Interviewer: What is the target, and where does the binder sit?

Designer: It is a helix-turn-helix transcriptional regulator from Clostridiaceae, possibly a single domain of it. A nanobody is modelled against a short loop and the positively charged helices on either side.

Interviewer: The target sequence is: MKKHKINIKKYRRKMLLSQNKLARRIEISQSYLSAVEREEKSPTLRMLYKISDELNVCPRLLIQCKIDCKNCIKKYKCKCEDD

The starting nanobody, numbered sequentially rather than by an antibody scheme, is: QVQLQESGGGLVQAGGSLRLSCAASERLSSSYIWGWYRQAPGKEREFVATIDWSGNTDYADSVKGRFTISRDNAKNTVYLQMNSLKPEDTAVYYCAARDDAYPGGRIYWGQGTQVTVSS

Computed backbone of the complex, before any changes:
């Protein structure tokens, strides 16, 4: 089970920005960006910040943690709701 | 300034079809991408479909297989063919266009056209 959801497609679509153009602006292939948006590949942190700049969206919003908060508090001693 | 004008909205029974049109006031270059968005009362404006100069399309999962975006470059117009309409498709539909050549390029919006799908 994946511990995260990638929200790049959501915010790219909100900005009426093609996958090809976003890929070119952050200097990756369209096929790689497509794989990242489908969650078949993981982006690097550097790539996430480049995407954040292009989409004018906080990088925190590009990745959603899917770990159950109950398990997160038990294992990591943190609260998901206090971001 | 680019102005977008939607047409083709109206009232239709569930299972029916409508075709929306959106014409631009001036010719848009190959760097533009066109899109359709919709907004139901009390909800956020949501993505429906896009088409670029090369004809590549993208669709929201909720409309895939039922809606088809197309463009007529000679008429400077984009279309949204909406088939198998459902009451949940009821919304104001907005045409949008963006010059995709520049970071932070402006999105031009139409005034919107109402689509109402009765059960």
């Amino acid at each position: 089970m994946k511990k995260h959801k990638i929200n790049i497609k959501k915010y790219r679509r909100k900005m009426l920005l093609s996958q090809n153009k976003l890929a070119r602006r952050i200097e990756i292939s369209q096929s790689y960006l497509s794989a990242v948006e489908r969650e078949e590949k993981s982006p690097t942190l550097r790539m996430l910040y480049k995407i954040s700049d292009e989409l004018n969206v906080c990088p925190r919003l590009l990745i959603q943690c899917k770990i159950d908060c109950k398990n997160c508090i038990k294992k990591y001693k943190c609260k998901c709701e206090d971001d | 300034q680019v102005q977008l004008q939607e047409s083709g909205g109206g009232l239709v029974q569930a299972g029916g079809s409508l075709r929306l049109s959106c014409a631009a006031s001036e010719r848009l270059s190959s760097s533009y991408i066109w899109g359709w968005y919709r907004q139901a009362p009390g909800k956020e404006r949501e993505f429906v479909a896009t088409i670029d100069w090369s004809g590549n399309t993208d669709y929201a999962d909720s409309v895939k297989g039922r809606f088809t975006i197309s463009r007529d470059n000679a008429k400077n117009t984009v279309y949204l063919q909406m088939n198998s309409l459902k009451p949940e498709d009821t919304a104001v539909y907005y045409c949008a266009a963006r010059d995709d050549a520049y970071p932070g390029g402006r999105i031009y919006w139409g005034q919107g056209t109402q689509v109402t799908v009765s059960s």

How are variants judged?

Designer: Each is built from and compared with the best design so far, the reference. All structures and outcomes are computed, with no experimental confirmation.

Interviewer: Take I33W+R98M+P103E. Binder I33 rests on target L16 and S18, R98 contacts target L16 and hydrogen-bonds to the M15 backbone, and P103 lies against target R25. Is predicted binding better, worse or the same?

Designer: Worse. The pose shifts: W33 meets target R13 and L16, M98 lies along L16 to S18, and E103 forms a salt bridge with R24. Losing arginine's hydrogen bond may contribute, but no mutation is isolated.

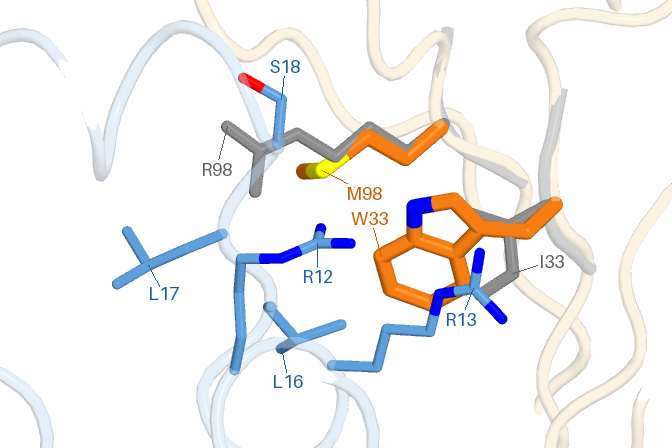
R98M and I33W near target R13 and L16 to S18, with the old binder overlaid on the new pose; old side chains are gray, new ones orange and target residues blue. These views use one predicted model apiece and draw its polar contacts as dashes; a bond that most other predictions lack is treated as absent in the text.

Interviewer: In I33V+G35A+D100L, I33 changes again, G35 grazes target L16, and D100 hydrogen-bonds to target S18 and R25. Is this predicted to strengthen or weaken binding?

Designer: To weaken it greatly. No reliable pose emerges. Leucine cannot make aspartate's side-chain hydrogen bond, which is one possible cause.

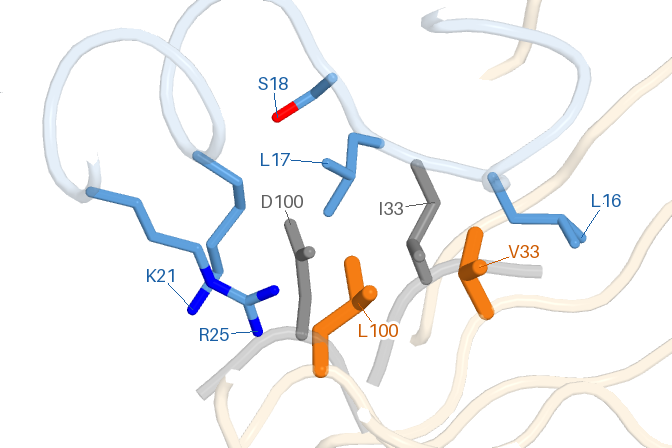
D100L and I33V near target L16, S18, K21 and R25.

Interviewer: Binder D58 forms a salt bridge with target R13, A96 brushes target L16, and Y102's backbone bonds to target R25. What is the net effect of D58L+A96K+Y102N?

Designer: A large predicted loss, with the binder's placement uncertain. Removing an acid and adding a lysine probably suits this positive surface poorly.

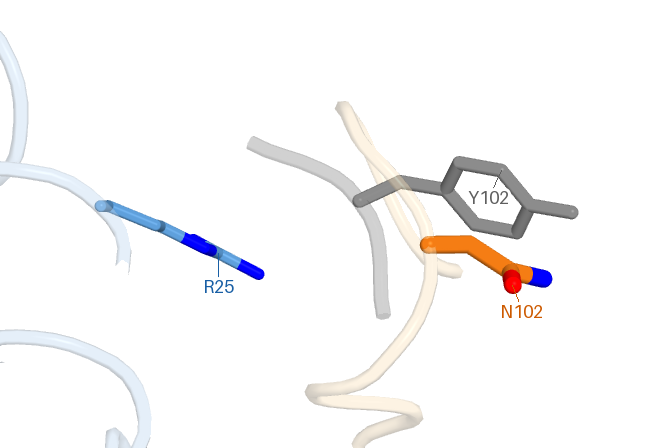
Y102N, overlaid on the reference pose, beside target R25.

Interviewer: D100 touches target K21, besides bonding to S18 and R25. How does D100E rank against the reference?

Designer: The variant appears far stronger in the prediction and becomes the reference. E100 keeps those partners, adds a hydrogen bond to the target's S18 backbone and lies against L17, while binder P103 eases away from R25. The charge is unchanged, so the extra methylene probably gives the carboxylate better reach into the loop.

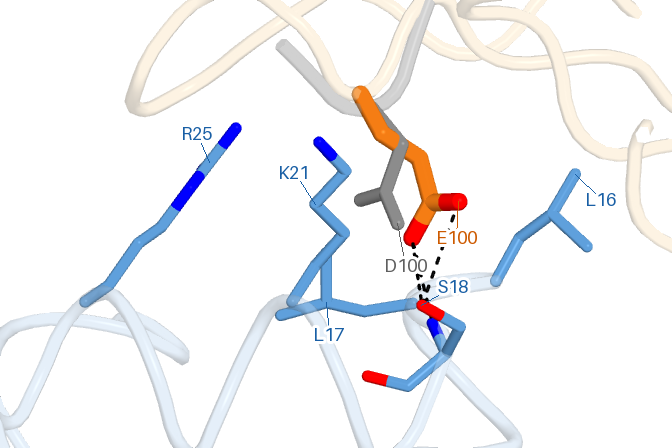
D100E near target L17, S18, K21 and R25.

Interviewer: E100M replaces the glutamate bonded to target S18. Better, worse or the same?

Designer: Far worse in the prediction, without a dependable pose. Methionine offers length but no carboxylate, suggesting that reach alone is insufficient.

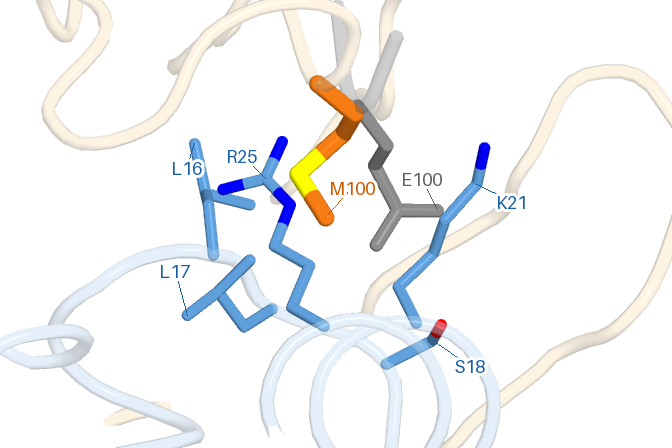
E100M near target L17, S18, K21 and R25.

Interviewer: E100R+Y102G+G104A changes that glutamate, Y102 with its backbone bond to target R25, and G104, which skims R25. Does predicted binding strengthen or weaken?

Designer: It weakens sharply, and the pose is unresolved. Arginine near target K21 and R25 may be repelled, though the other mutations could also reshape the binder's CDR3 loop.

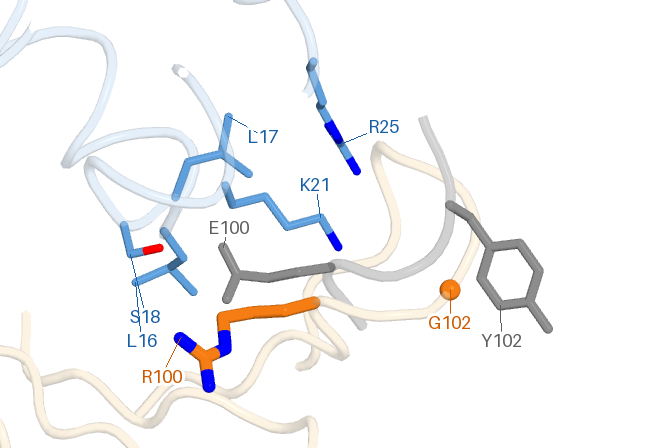
E100R and Y102G near target S18, K21 and R25.

Interviewer: Binder D58 pairs with target R13, E100 bonds to target S18, and A101 just reaches target R25. What is the net effect of D58Y+E100Q+A101E?

Designer: A large loss in predicted binding. Y58 lies against target K10 and R13 without a salt bridge, and binder Y37, F47 and Y59 lose their R13 contacts. Q100 still hydrogen-bonds to target S18, and E101 only grazes R24. The lost charges at 58 and 100 are both plausible causes.

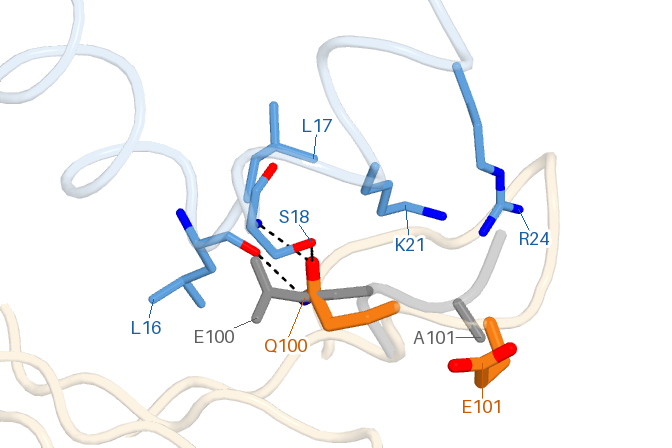
E100Q and A101E near target S18, K21 and R24, with the old binder overlaid on the new pose.

Interviewer: Rank G35R+T50I+R98Q against the reference. All three original residues touch target L16, G35 only faintly, and R98 bonds to the target's M15 backbone.

Designer: The reference is predicted to bind far more strongly. The variant has no trustworthy pose, but replacing glycine with arginine could crowd the space around L16.

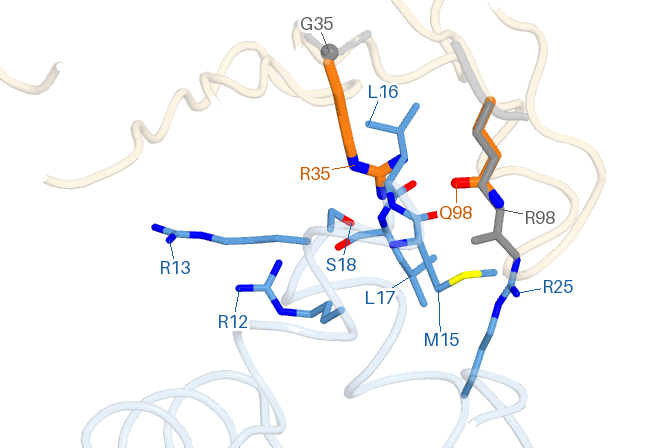
R98Q and G35R, overlaid on the reference pose, near target M15 and L16.

Interviewer: In T50S+W53S+P103D, T50 rests on target L16, W53 has no steady contact, and P103 brushes target R25 and E54. Better, worse or the same?

Designer: Better in the prediction, so all three join E100 in the reference. D103 forms salt bridges with target K21 and R25, S50 retains only faint contact with L16, and binder D52 now meets target S18. Matching the helix's positive charge is a plausible benefit, but the credit belongs to the combination.

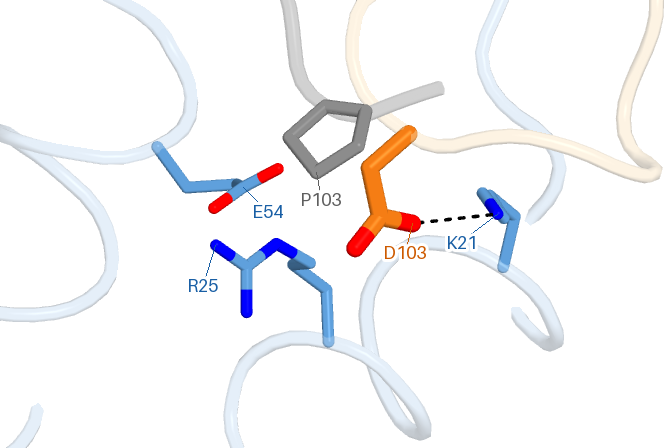
P103D near target K21, R25 and E54.

Interviewer: Binder Y59 hydrogen-bonds to target R13 through its own backbone. Is Y59L predicted to strengthen or weaken binding?

Designer: Neither; it stays about the same, and the reference keeps tyrosine. Leucine makes the same backbone bond, so the ring seems dispensable.

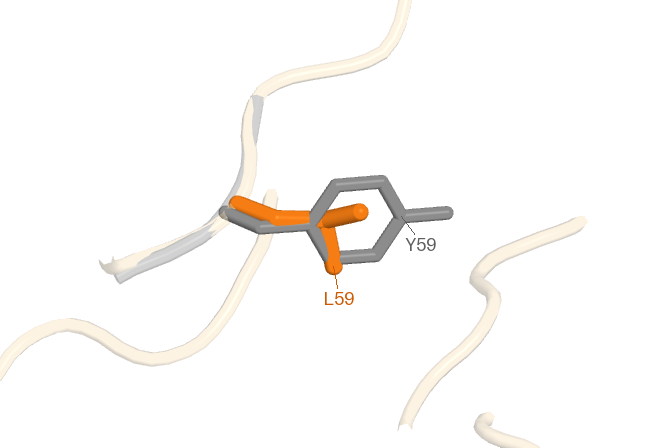
Y59L, with no target residue close enough to draw.

Interviewer: Binder N56 has no steady partner, Y102 now grazes target K21, and I107 sits against target M15 and L16. What is the net effect of N56I+Y102I+I107S?

Designer: A predicted loss. Neither new isoleucine makes steady contact, and S107 only skims M15. Small, polar serine probably covers that hydrophobic patch poorly, although its effect is not isolated.

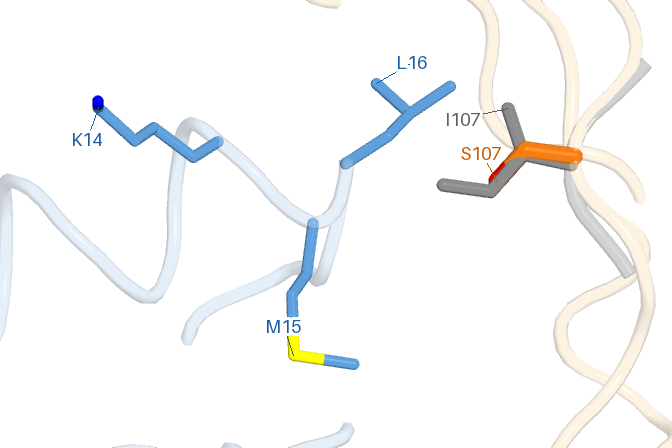
I107S near target K14, M15 and L16.

Interviewer: How does A97T+A101W+D103Q rank? A97 and A101 lightly touch target L16 and K21 respectively, while D103 pairs with target K21 and R25.

Designer: The predictions look equivalent, so the reference stays. T97 still brushes L16, and W101 finds no steady partner. Q103 gives up the salt bridges but rests on target R25 and hydrogen-bonds to E54, which may compensate.

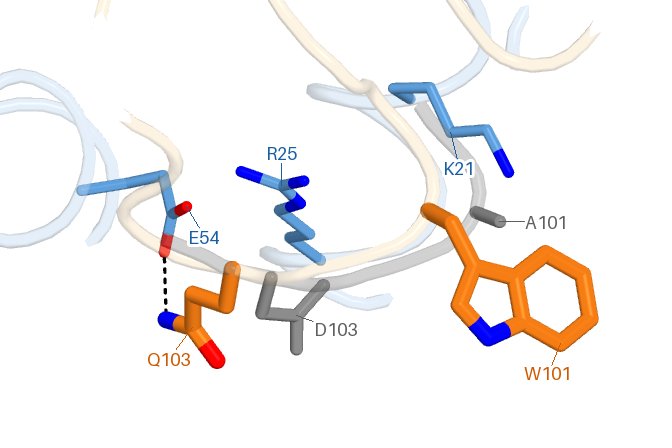
D103Q and A101W near target K21, R25 and E54.

Interviewer: Y59E puts an acid where the binder's backbone bonds to target R13. Better, worse or the same?

Designer: About the same in the prediction, and it is not carried forward. The backbone bond persists without a new salt bridge, suggesting that the side chain points away.

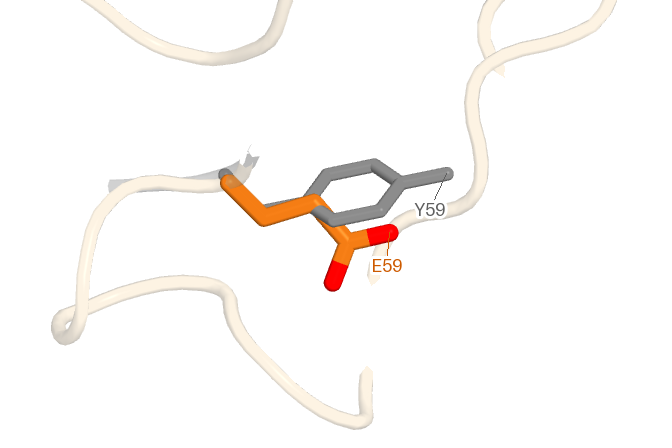
Y59E, with no target residue close enough to draw.

Interviewer: In I33T+A96F+A97W, I33 contacts target L16 and S18, and both alanines graze L16. Does predicted binding strengthen or weaken?

Designer: It weakens greatly, leaving no credible pose. Two bulky rings may crowd the interface or disturb the base of CDR3, while threonine offers less hydrophobic surface.

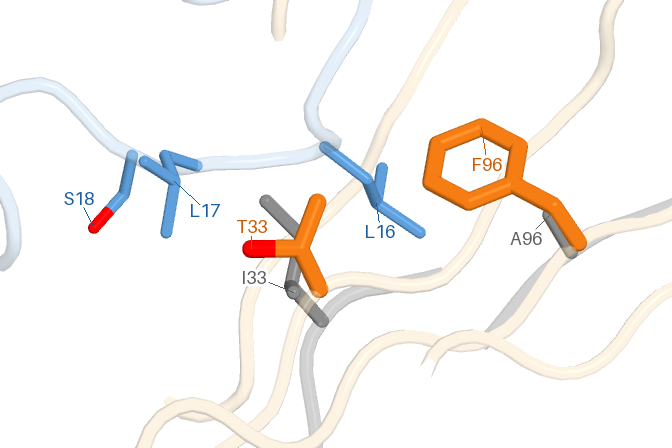
I33T and A96F, overlaid on the reference pose, near target L16, L17 and S18.

Interviewer: Y59R brings a positive charge to the position whose backbone bonds to target R13. What is the net effect?

Designer: Essentially none is predicted, and the reference stands. The bond survives again, consistent with a contact indifferent to side-chain charge.

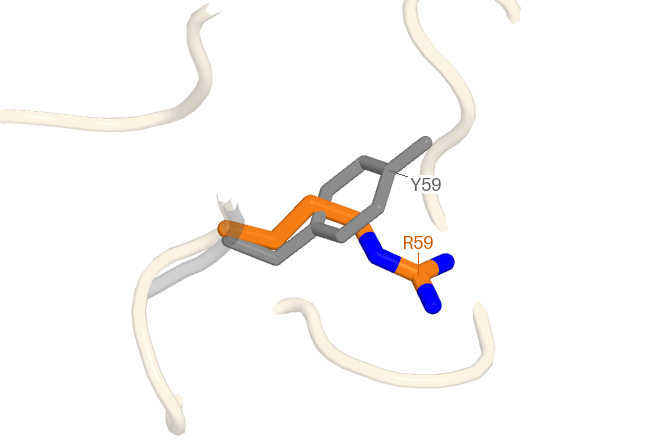
Y59R, with no target residue close enough to draw.

Interviewer: Binder D52 lies against target S18, A97 skims target L16, and E100 bonds to target S18 and K21. How does D52Y+A97E+E100R rank?

Designer: The reference is expected to bind far more strongly. The variant cannot be placed reliably. Charge reversal at 100 is again a suspect, though it never comes alone.

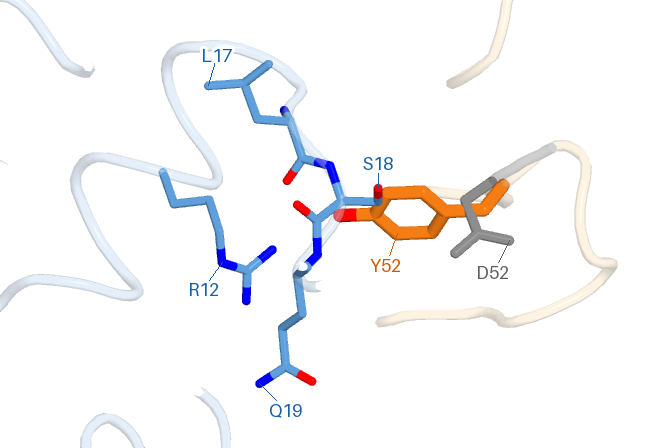
D52Y, overlaid on the reference pose, near target R12, L17, S18 and Q19.

Interviewer: E100T changes only the glutamate that bonds to the side chain and backbone of target S18. Better, worse or the same?

Designer: Far worse, as modelled. T100 keeps its backbone bond to target K21 but loses the S18 bonds. The salt bridges from binder E44 to target K14 and binder D103 to target K21 also disappear. Short, neutral threonine probably cannot stand in for the carboxylate.

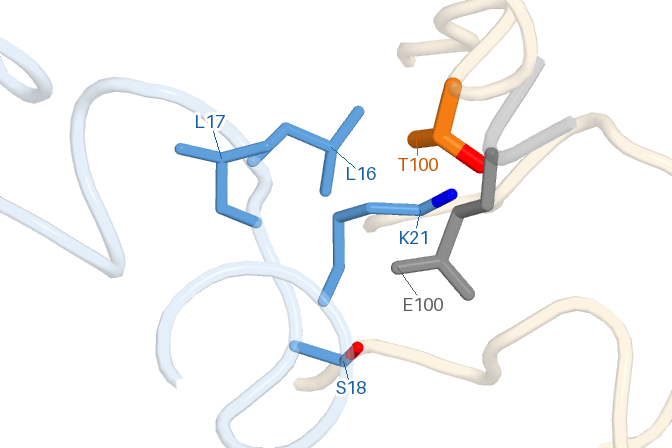
E100T near target L17, S18 and K21.

Interviewer: Binder Y59 bonds to target R13, R98 bonds to the target's M15 backbone while touching L16 and L17, and E100 holds target S18. Is Y59P+R98H+E100D predicted to strengthen or weaken binding?

Designer: To weaken it greatly. P59 keeps its bond, H98 bonds to the L16 backbone instead, and D100 reaches the side chain of S18 but not its backbone. Binder D103 also loses its salt bridge to K21. Shortening residue 100 probably contributes, given the earlier D100E result.

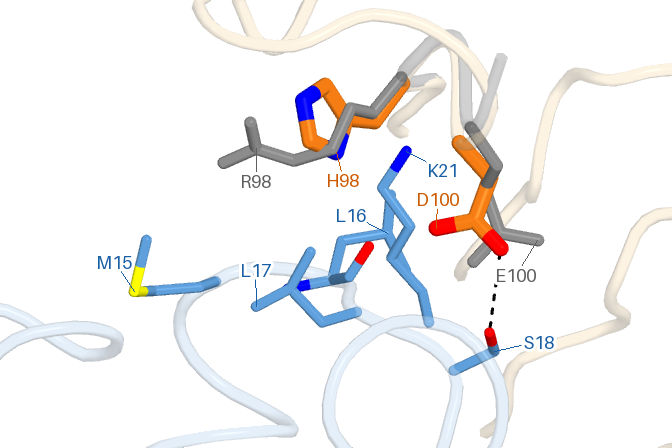
R98H and E100D near target M15, L16, S18 and K21.

Interviewer: Rank S50N+D58K+I107V against the reference. S50 brushes target L16, D58 pairs with target R13, and I107 covers target M15 and L16.

Designer: The reference is far stronger in the prediction. With no settled pose, contacts cannot explain this, but lysine facing R13 could turn attraction into repulsion.

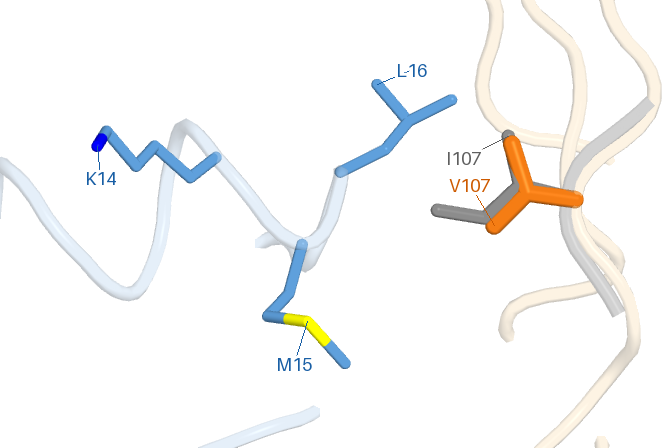
I107V, overlaid on the reference pose, near target K14, M15 and L16.

Interviewer: Which design is best overall?

Designer: T50S+W53S+D100E+P103D, predicted to bind far better than the start, with moderate confidence in its interface. Its sequence is: QVQLQESGGGLVQAGGSLRLSCAASERLSSSYIWGWYRQAPGKEREFVASIDSSGNTDYADSVKGRFTISRDNAKNTVYLQMNSLKPEDTAVYYCAARDEAYDGGRIYWGQGTQVTVSS

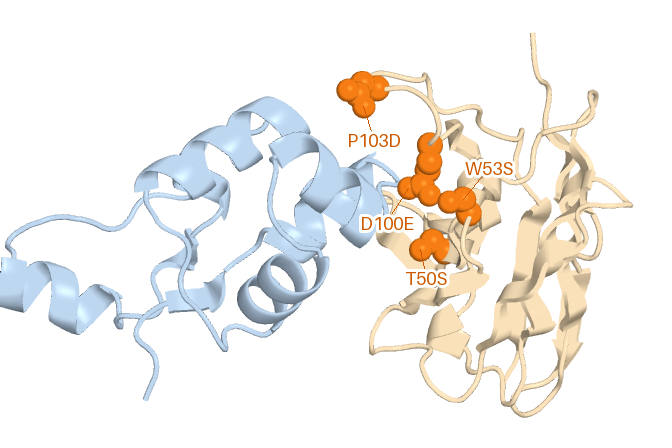
The final complex, with the target pale blue, the binder pale orange and side chains that differ from the start as orange spheres.

Interviewer: What does this target want from a binder?

Designer: Most clearly, the predictions favor glutamate at binder position 100, long enough to bond to both the side chain and backbone of target S18. Aspartate, methionine and threonine each fall far short.

Less directly, combined mutations support hydrophobic I33 and I107 around target L16, R98 bonding to the target's M15 backbone, and acidic D58 facing target R13, which framework residues Y37 and F47 also contact. Aspartate at binder position 103 suits target K21 and R25, although a variant carrying glutamine does about as well. Binder position 59 works through its backbone and accepts varied side chains.

The predictions argue against positive charge at binder positions 58 and 100, and against bulk at 35, 96 and 97, where small residues appear to leave room for target L16.